User: An arginine in a loop of spore protein SP21 borders a cluster of hydrophobic side chains, at the site where a 68-residue minibinder is modelled.

The target is: MALHVIRVIRDLADQGSSAMHRPRNFYCAEGDDARCSKWEPNTDIFECADHVIIRLELAGIRREAISVLVKNGRLTISGVRQEKRPNETIYYHQLEIHYGLFRKVISIPEDIEHNDITAVLDDGLLEIKISKNSQVVEIPISAEGAEPKA

The starting binder is: GDDDTITFVAYDEDKDRYIRFEADLENIDFDLEDAFTMQVDGKLIILAELEVDGEWELYALVFDLDDN

Predicted starting complex, target first:
């Protein structure tokens, strides 16, 4: 899989603001800077004999809008839930559902970090499975004597 | 030795399933925990910041999901 790294150059109308900036607006859905924080999905973590299972509530999210990253013993699930709003003036009476960007970070043991990992999104639940037993220790048999140890 | 390797899991529309792939970003310390991820036209795009000479710069990490 080919990787291309592209530096993104922002076109700033005011060129004097670059000394210290946190470009949080770029990561947010357009037009809602007050809601720039990432919401965190409800998550269960459990294990069976052969797998660690991570289950996230991600209703209303398209499967292609979900990404999972694993680095340095951390598993990050991220994406976006788009709000489908009526094309009319609305008045809210209760707001509890989170929309926009989401992120969940989970610490995983180093000994399973490189194991087989699969994911399925079904009925608004993302289920990530990490194998517990797929580490194969190769012990080469050598005709040479013992190696020096540091 | 595999601490620089990043594992990604993303949906592949042609295969109709999530796929696992790896990238080696070596000693480049992108801020992946705050990255924004999207898919466009069979590409996975990760917008991540990197501190260069005391300033945070934005990068796009582009993976072609159709490239087996």
């Amino acid at each position: 899989m080919a990787l291309h790294v592209i530096r993104v150059i922002r076109d700033l109308a005011d060129q004097g603001s670059s000394a210290m900036h946190r470009p949080r607006n770029f990561y947010c859905a357009e037009g809602d800077d007050a809601r720039c924080s990432k919401w965190e999905p409800n998550t269960d973590i459990f294990e069976c004999a052969d797998h660690v299972i991570i289950r996230l509530e991600l209703a209303g999210i398209r499967r292609e809008a979900i990404s999972v990253l694993v680095k340095n013993g951390r598993l990050t699930i991220s994406g976006v839930r788009q709000e489908k709003r009526p094309n009319e003036t609305i008045y809210y009476h209760q707001l509890e559902i989170h929309y926009g960007l989401f992120r969940k970070v989970i610490s995983i043991p180093e000994d399973i970090e490189h194991n087989d990992i699969t994911a399925v999104l079904d009925d608004g639940l993302l289920e990530i499975k990490i194998s517990k037993n797929s580490q194969v220790v190769e012990i080469p048999i050598s005709a040479e004597g013992a190696e020096p140890k540091a | 030795g595999d601490d620089d390797t990043i594992t990604f899991v993303a949906y592949d529309e042609d295969k109709d399933r999530y796929i696992r792939f790896e990238a080696d970003l070596e000693n480049i310390d992108f801020d992946l925990e705050d990255a924004f991820t999207m898919q466009v036209d069979g590409k996975l795009i990760i917008l991540a910041e990197l501190e260069v000479d005391g300033e945070w710069e934005l990068y796009a990490l582009v993976f072609d999901l159709d490239d087996n």

How do they fit together?

Expert: Every structure and binding verdict here is computed, and none is measured. The binder extends the target's sheets on two fronts. Its first strand pairs with target V68 and V70, and its fifth with target H4, I6 and V8. Binder Y18 lies against that arginine, R63. Each trial mutates the template, meaning the best binder so far.

User: Do R20F, E57Y and V62A confer improved recognition?

Expert: No, predicted recognition worsens sharply. In the template, binder R20 rests on target I117, E57 forms a salt bridge with target R7, and V62 pairs with target H4. The variant has no reliable placement, so the cause cannot be singled out.

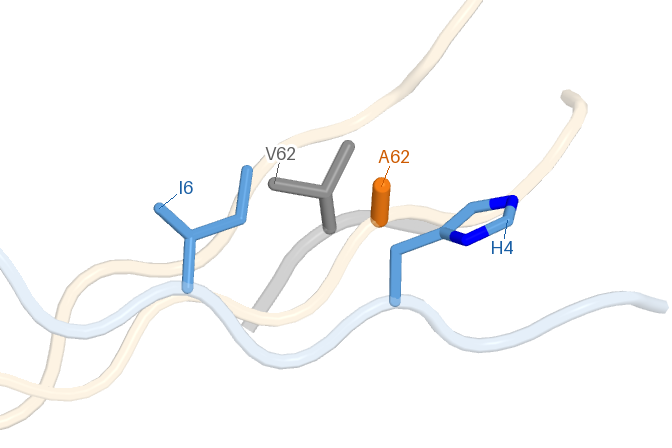
V62A overlaid on the earlier pose near target H4 and I6, with the old side chain gray, the new one orange and target residues blue. Only one of the repeated predictions is pictured each time, with dashes for its possible hydrogen bonds; the text counts only contacts that most of the models share.

User: Determine whether binding rises after Y18F, L32P and D34I.

Expert: Yes, predicted binding rises, and this becomes the template. Binder F18 gives up a hydrogen bond to the target R63 backbone but adds target I66 to its hydrophobic neighbors, which may suit a ring without a hydroxyl. In the binder loop, P32 makes only glancing contact and I34 forfeits the salt bridge to target R103, while D29 gains one with target K71. The three mutations share the credit.

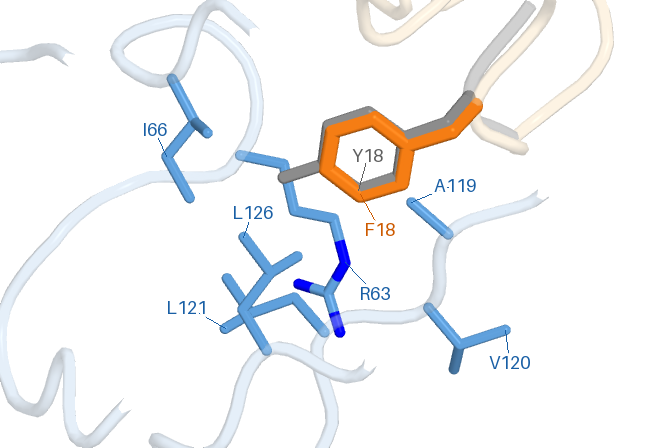
Y18F among target R63, I66, A119, V120, L121 and L126.

User: Quick check on Y11H, E33L and I34V: gain, loss or wash?

Expert: A predicted loss, with no dependable pose. Binder Y11 normally lies against target R63 and E64, and E33 bridges to target R74. Leucine cannot form that salt bridge, which may contribute.

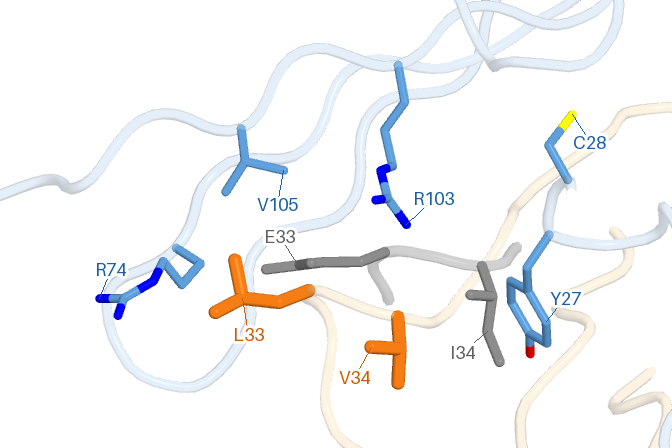
E33L and I34V near target R74, R103 and V105.

User: Is the variant with R20E, L47R and L58A a gain or a loss?

Expert: Seemingly a large loss; the prediction settles on no clear pose. The mutations remove the binder arginine that bonds to the target H114 backbone, and two leucines touching target F26. A glutamate near target D116 might also be repelled.

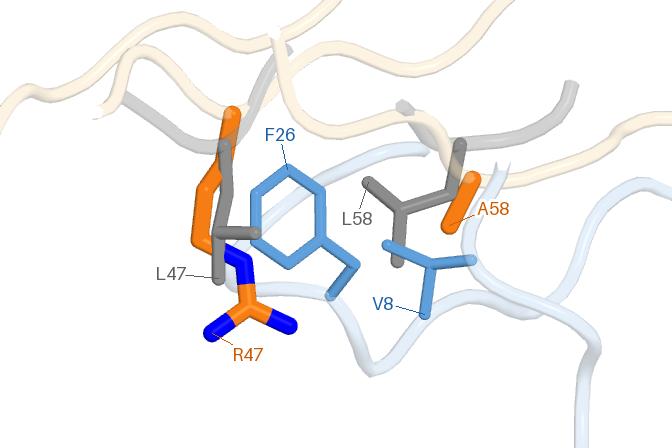
L58A and L47R overlaid on the earlier pose, beside target V8 and F26.

User: Tag Y11E with F21K as better, worse or tie.

Expert: Far worse by prediction, and the docking is uncertain. Charges replace two binder rings, one against target R63 and E64, the other against target M1. Losing those broad packing surfaces is a plausible cause.

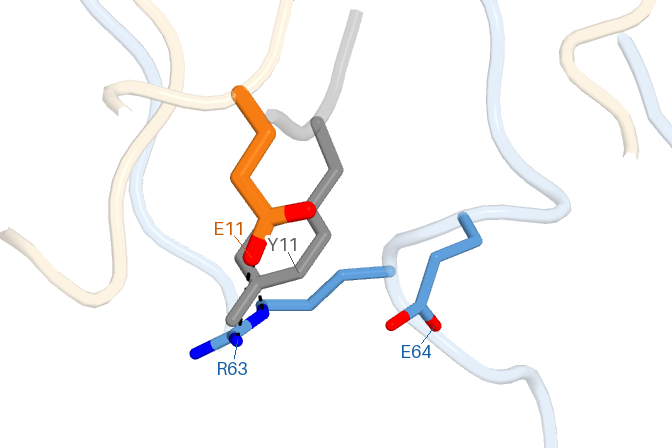
Y11E beside target R63 and E64.

User: Do E49I, L58E and A60N make the binder stick better?

Expert: No, predicted binding is worse. Binder I49 trades a salt bridge with target R22 for contact with target P23 and F26. Binder positions 58 and 60 lose their backbone bonds to target V8 and I6, suggesting that these polar replacements unzip part of the strand pairing.

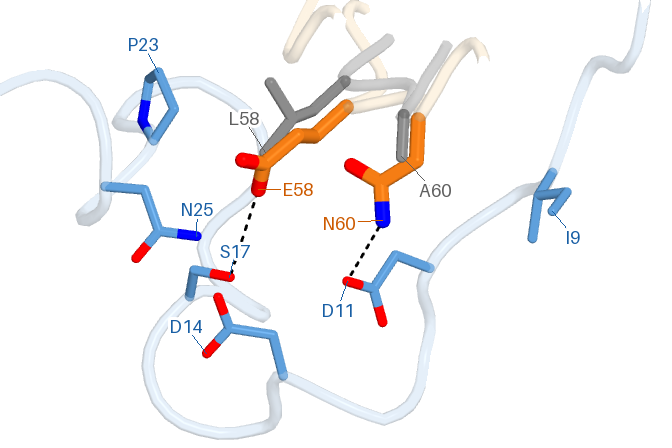
L58E and A60N near target I9, P23 and N25, with the old binder overlaid on the new pose.

User: Do F8L and E22R improve recognition?

Expert: Yes, predicted recognition improves, and both are carried forward. Binder L8 keeps the contact with target L69. Where glutamate merely brushed target M1, R22 reaches target H114 and bonds to its backbone. Binder R20 gives up its own bond there and bridges to target D116. This acidic loop plausibly welcomes the extra arginine, though neither mutation is tested alone.

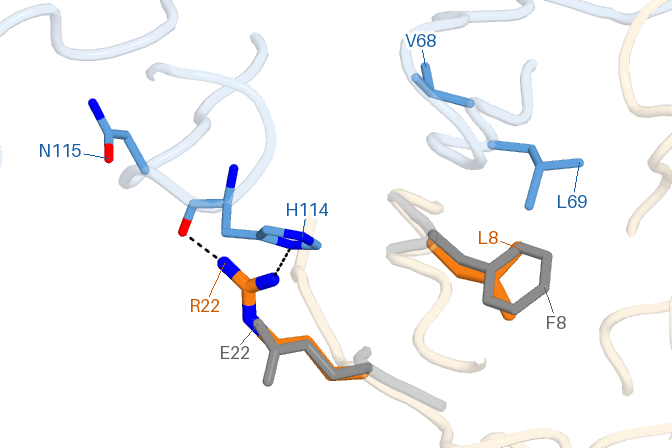
E22R and F8L with target V68, L69, H114 and N115.

User: Determine whether binding rises after A35F.

Expert: No, predicted binding falls. The small binder loop residue only grazes target T76 and R103, whereas the ring finds target Y27. The whole binder shifts, losing T7's packing against target V70 and F30's backbone bond to target K71. The bulk apparently costs more than the new contact returns.

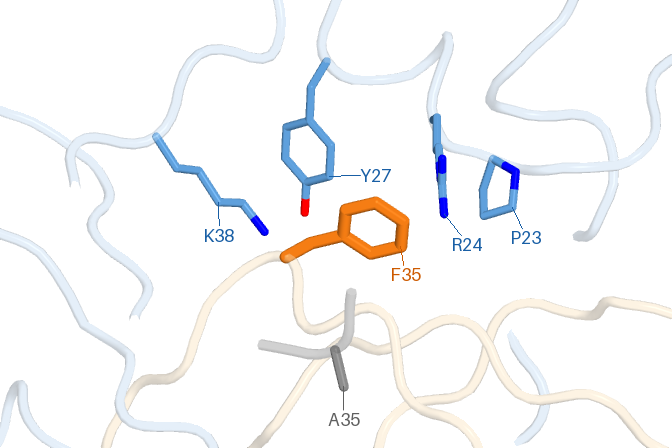
A35F near target Y27 and K38, with the old binder overlaid on the new pose.

User: And L47E: gain, loss or wash?

Expert: A predicted gain, so it joins the template. This fourth-strand leucine only skims target V8, and the glutamate only skims target N25 and F26. Binder M38 newly touches target F26, but the contacts do not really explain the improvement.

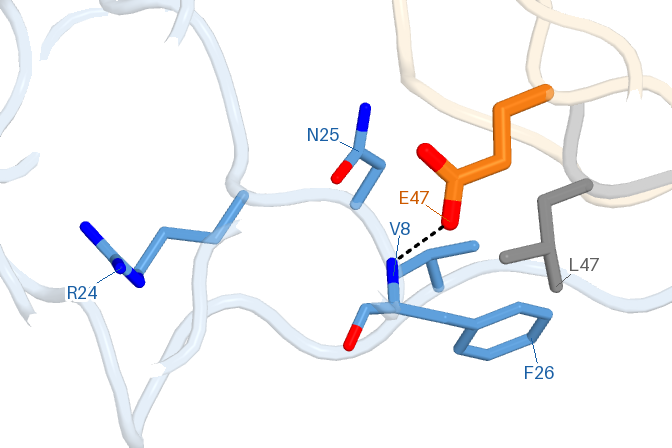
L47E near target V8, R24, N25 and F26.

User: In your view, is F36E with E47L a gain or a loss?

Expert: Seemingly a loss, going by the prediction. Binder F36 covers target K38, S78, G79 and L101; glutamate exchanges that for salt bridges with target K38 and R103. Exposed ion pairs often repay less than buried rings, but E47L also undoes the previous gain, so the blame is unclear.

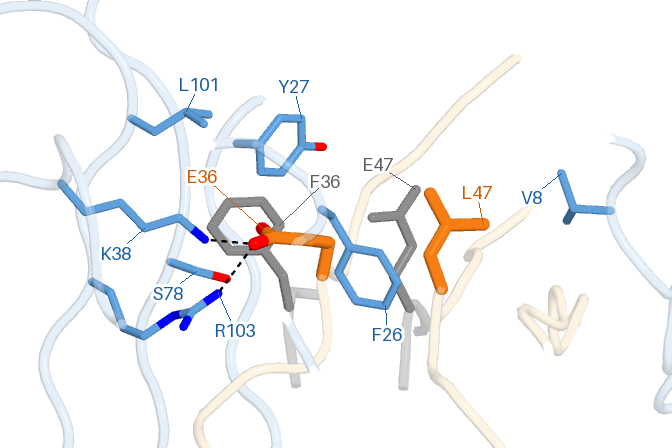
F36E and E47L with target F26, K38, L101 and R103.

User: Tag T7I, R20Q and A60L: better, worse or tie.

Expert: Predicted better, and all three enter the template. Binder I7 keeps its backbone pairing with target V70 and adds contact with target H114 and I117. L60 likewise stays paired with target I6 while reaching target V8. Binder Q20 hydrogen-bonds to target D116 and the I117 backbone, and R22 takes over the salt bridge. Added hydrophobic packing over intact strand pairing probably helps.

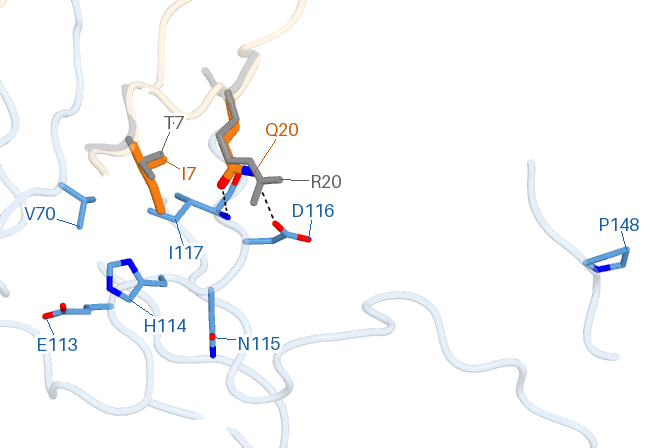
T7I and R20Q with target V70, H114, D116 and I117.

User: Does the binder stick better with T37H, K43Y and E49D?

Expert: No, it is predicted to bind less well. Binder H37 expands threonine's contacts with target S67 and S78 to include target V68, L69, T76 and I77. However, D49 no longer reaches target F26, and binder P32 loses its backbone bond to target T76. Binder position 43 stays clear of the target either way.

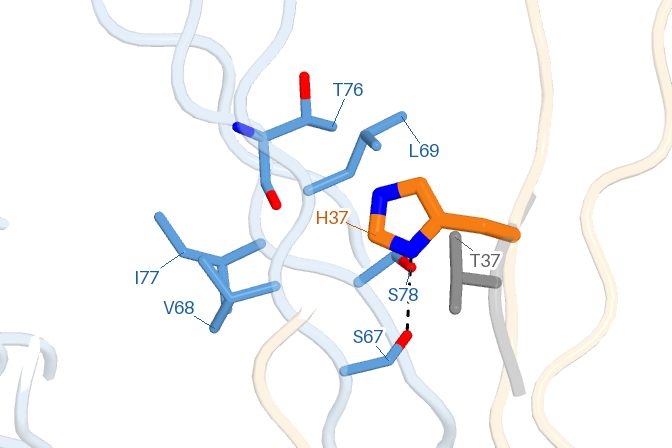
T37H with target S67, L69, T76 and S78.

User: Do Y11F, I34D and T37H confer improved recognition?

Expert: No, modelled recognition worsens. Binder F11 keeps tyrosine's contacts, while D34 loses isoleucine's contact with target F26 and its backbone bond to target R103. H37 again touches many residues, and again the bond between binder P32 and target T76 disappears. Histidine may crowd that spot, though it is never tried alone.

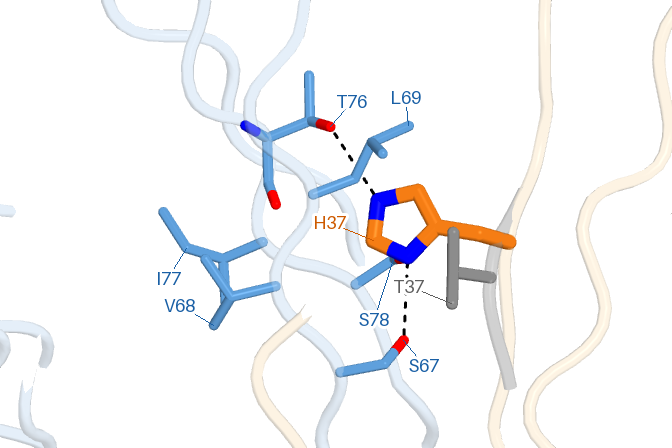
T37H beside target S67, V68, T76 and I77.

User: Determine whether binding rises after D2S, A35L and A48V.

Expert: No, predicted binding falls steeply. Binder S2 still touches target H114, and V48 loses only a faint contact with target F26. L35 drops alanine's backbone bond to target R103, and binder F30 loses its bond to target K71. As with A35F, a larger side chain here may displace the loop.

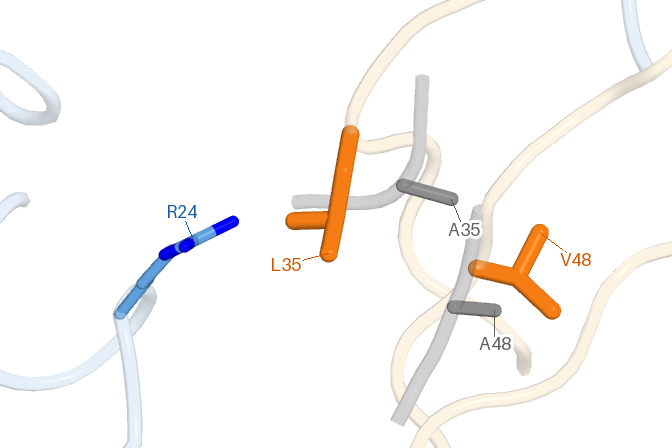
A35L and A48V near target R24, with the old binder overlaid on the new pose.

User: A23L, A48Q and L50A: gain, loss or wash?

Expert: A large predicted loss. These binder strand positions only graze target M1, F26 and V5 beforehand, and make no lasting contact afterward. The salt bridge from binder D29 to target K71 also goes. Such slight direct contacts explain little; disturbed packing within the binder is one possibility.

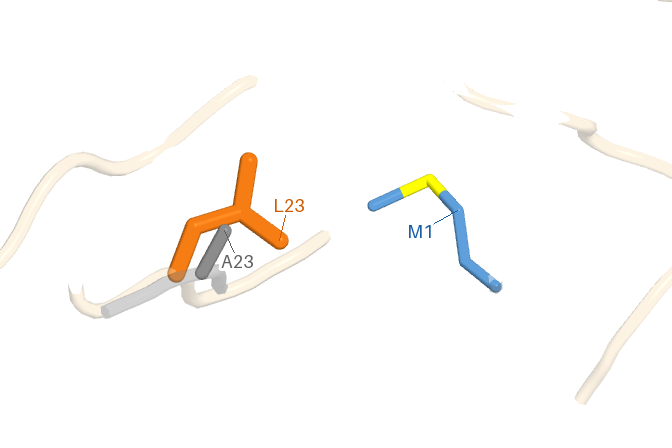
A23L near target M1.

User: Would you call I7T, L8I and F18Y a gain or a loss?

Expert: A loss, the prediction suggests. Binder T7 stays paired with target V70 but lets go of target H114 and I117, and I8 only brushes target L69. Y18 regains its bond to the target R63 backbone but loses target I66 and V120. Thinner hydrophobic packing is the likely common thread.

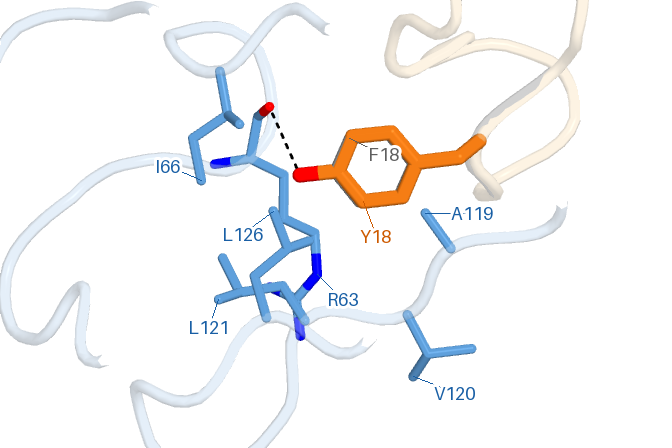
F18Y among target R63, I66, A119, V120 and L126.

User: Tag I6A, F30Y and P32N: better, worse or tie.

Expert: Far worse, as computed. The binder shifts, and both A6 and Y30 lose target L69. Y30 moves to target N72 and R74, abandoning the backbone bond to target K71, while N32 loses proline's contacts with target K71, R74 and T76. Together the original residues appear to hold this edge in place.

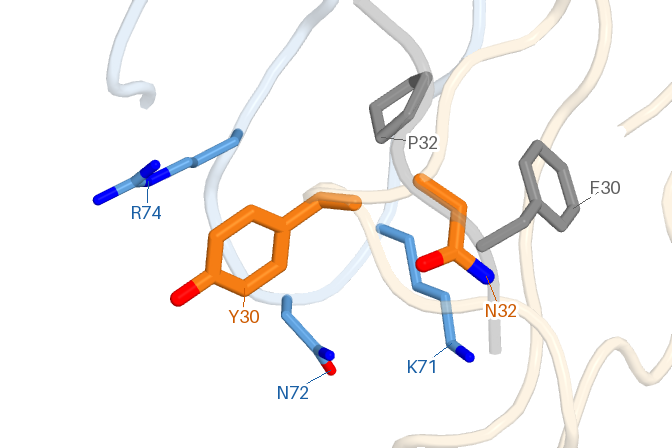
F30Y and P32N near target K71, N72 and R74, with the old binder overlaid on the new pose.

User: Which design is best overall?

Expert: The template from trial 11, carrying T7I, F8L, Y18F, R20Q, E22R, L32P, D34I, L47E and A60L. It is predicted to bind far better than the start, with a confidently modelled interface.

Its sequence is: GDDDTIILVAYDEDKDRFIQFRADLENIDFDPEIAFTMQVDGKLIIEAELEVDGEWELYLLVFDLDDN

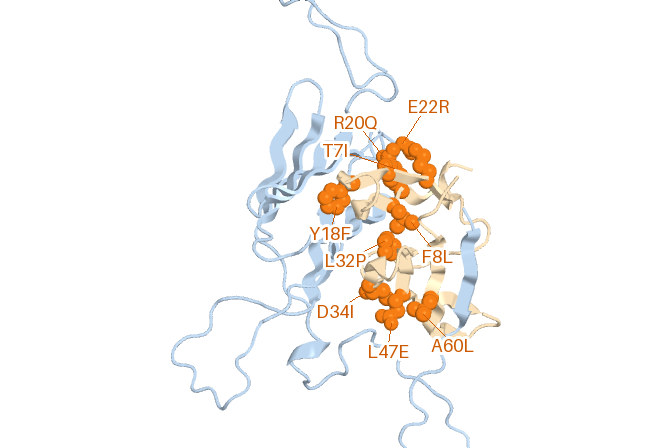
The whole final complex, with the target pale blue, the binder pale orange and side chains that differ from the start as orange spheres.

User: What does this target want from a binder?

Expert: The predictions favor two intact strand pairings: binder 7 and 9 with target V70 and V68, and binder 58, 60 and 62 with target V8, I6 and H4. Hydrophobic side chains suit both, notably I7, L58 and L60.

They also favor aromatic rings at binder 18 in the patch beside target R63, at 11 against target R63 and E64, at 21 on target M1, at 30 on target L69 and K71, and at 36 on target L101. Hydrogen-bond donors such as binder Q20 and R22 suit the target loop around D116. The binder's own loop does best with P32, a glutamate at 33 facing target R74, and a small alanine at 35. Glutamate beats leucine at binder 47, for unclear reasons.

The predictions argue against bulk at binder 35, histidine at 37, polar replacements at 58 and 60, and charges in place of interface rings. Most of these preferences come from combined mutations, so each remains an inference.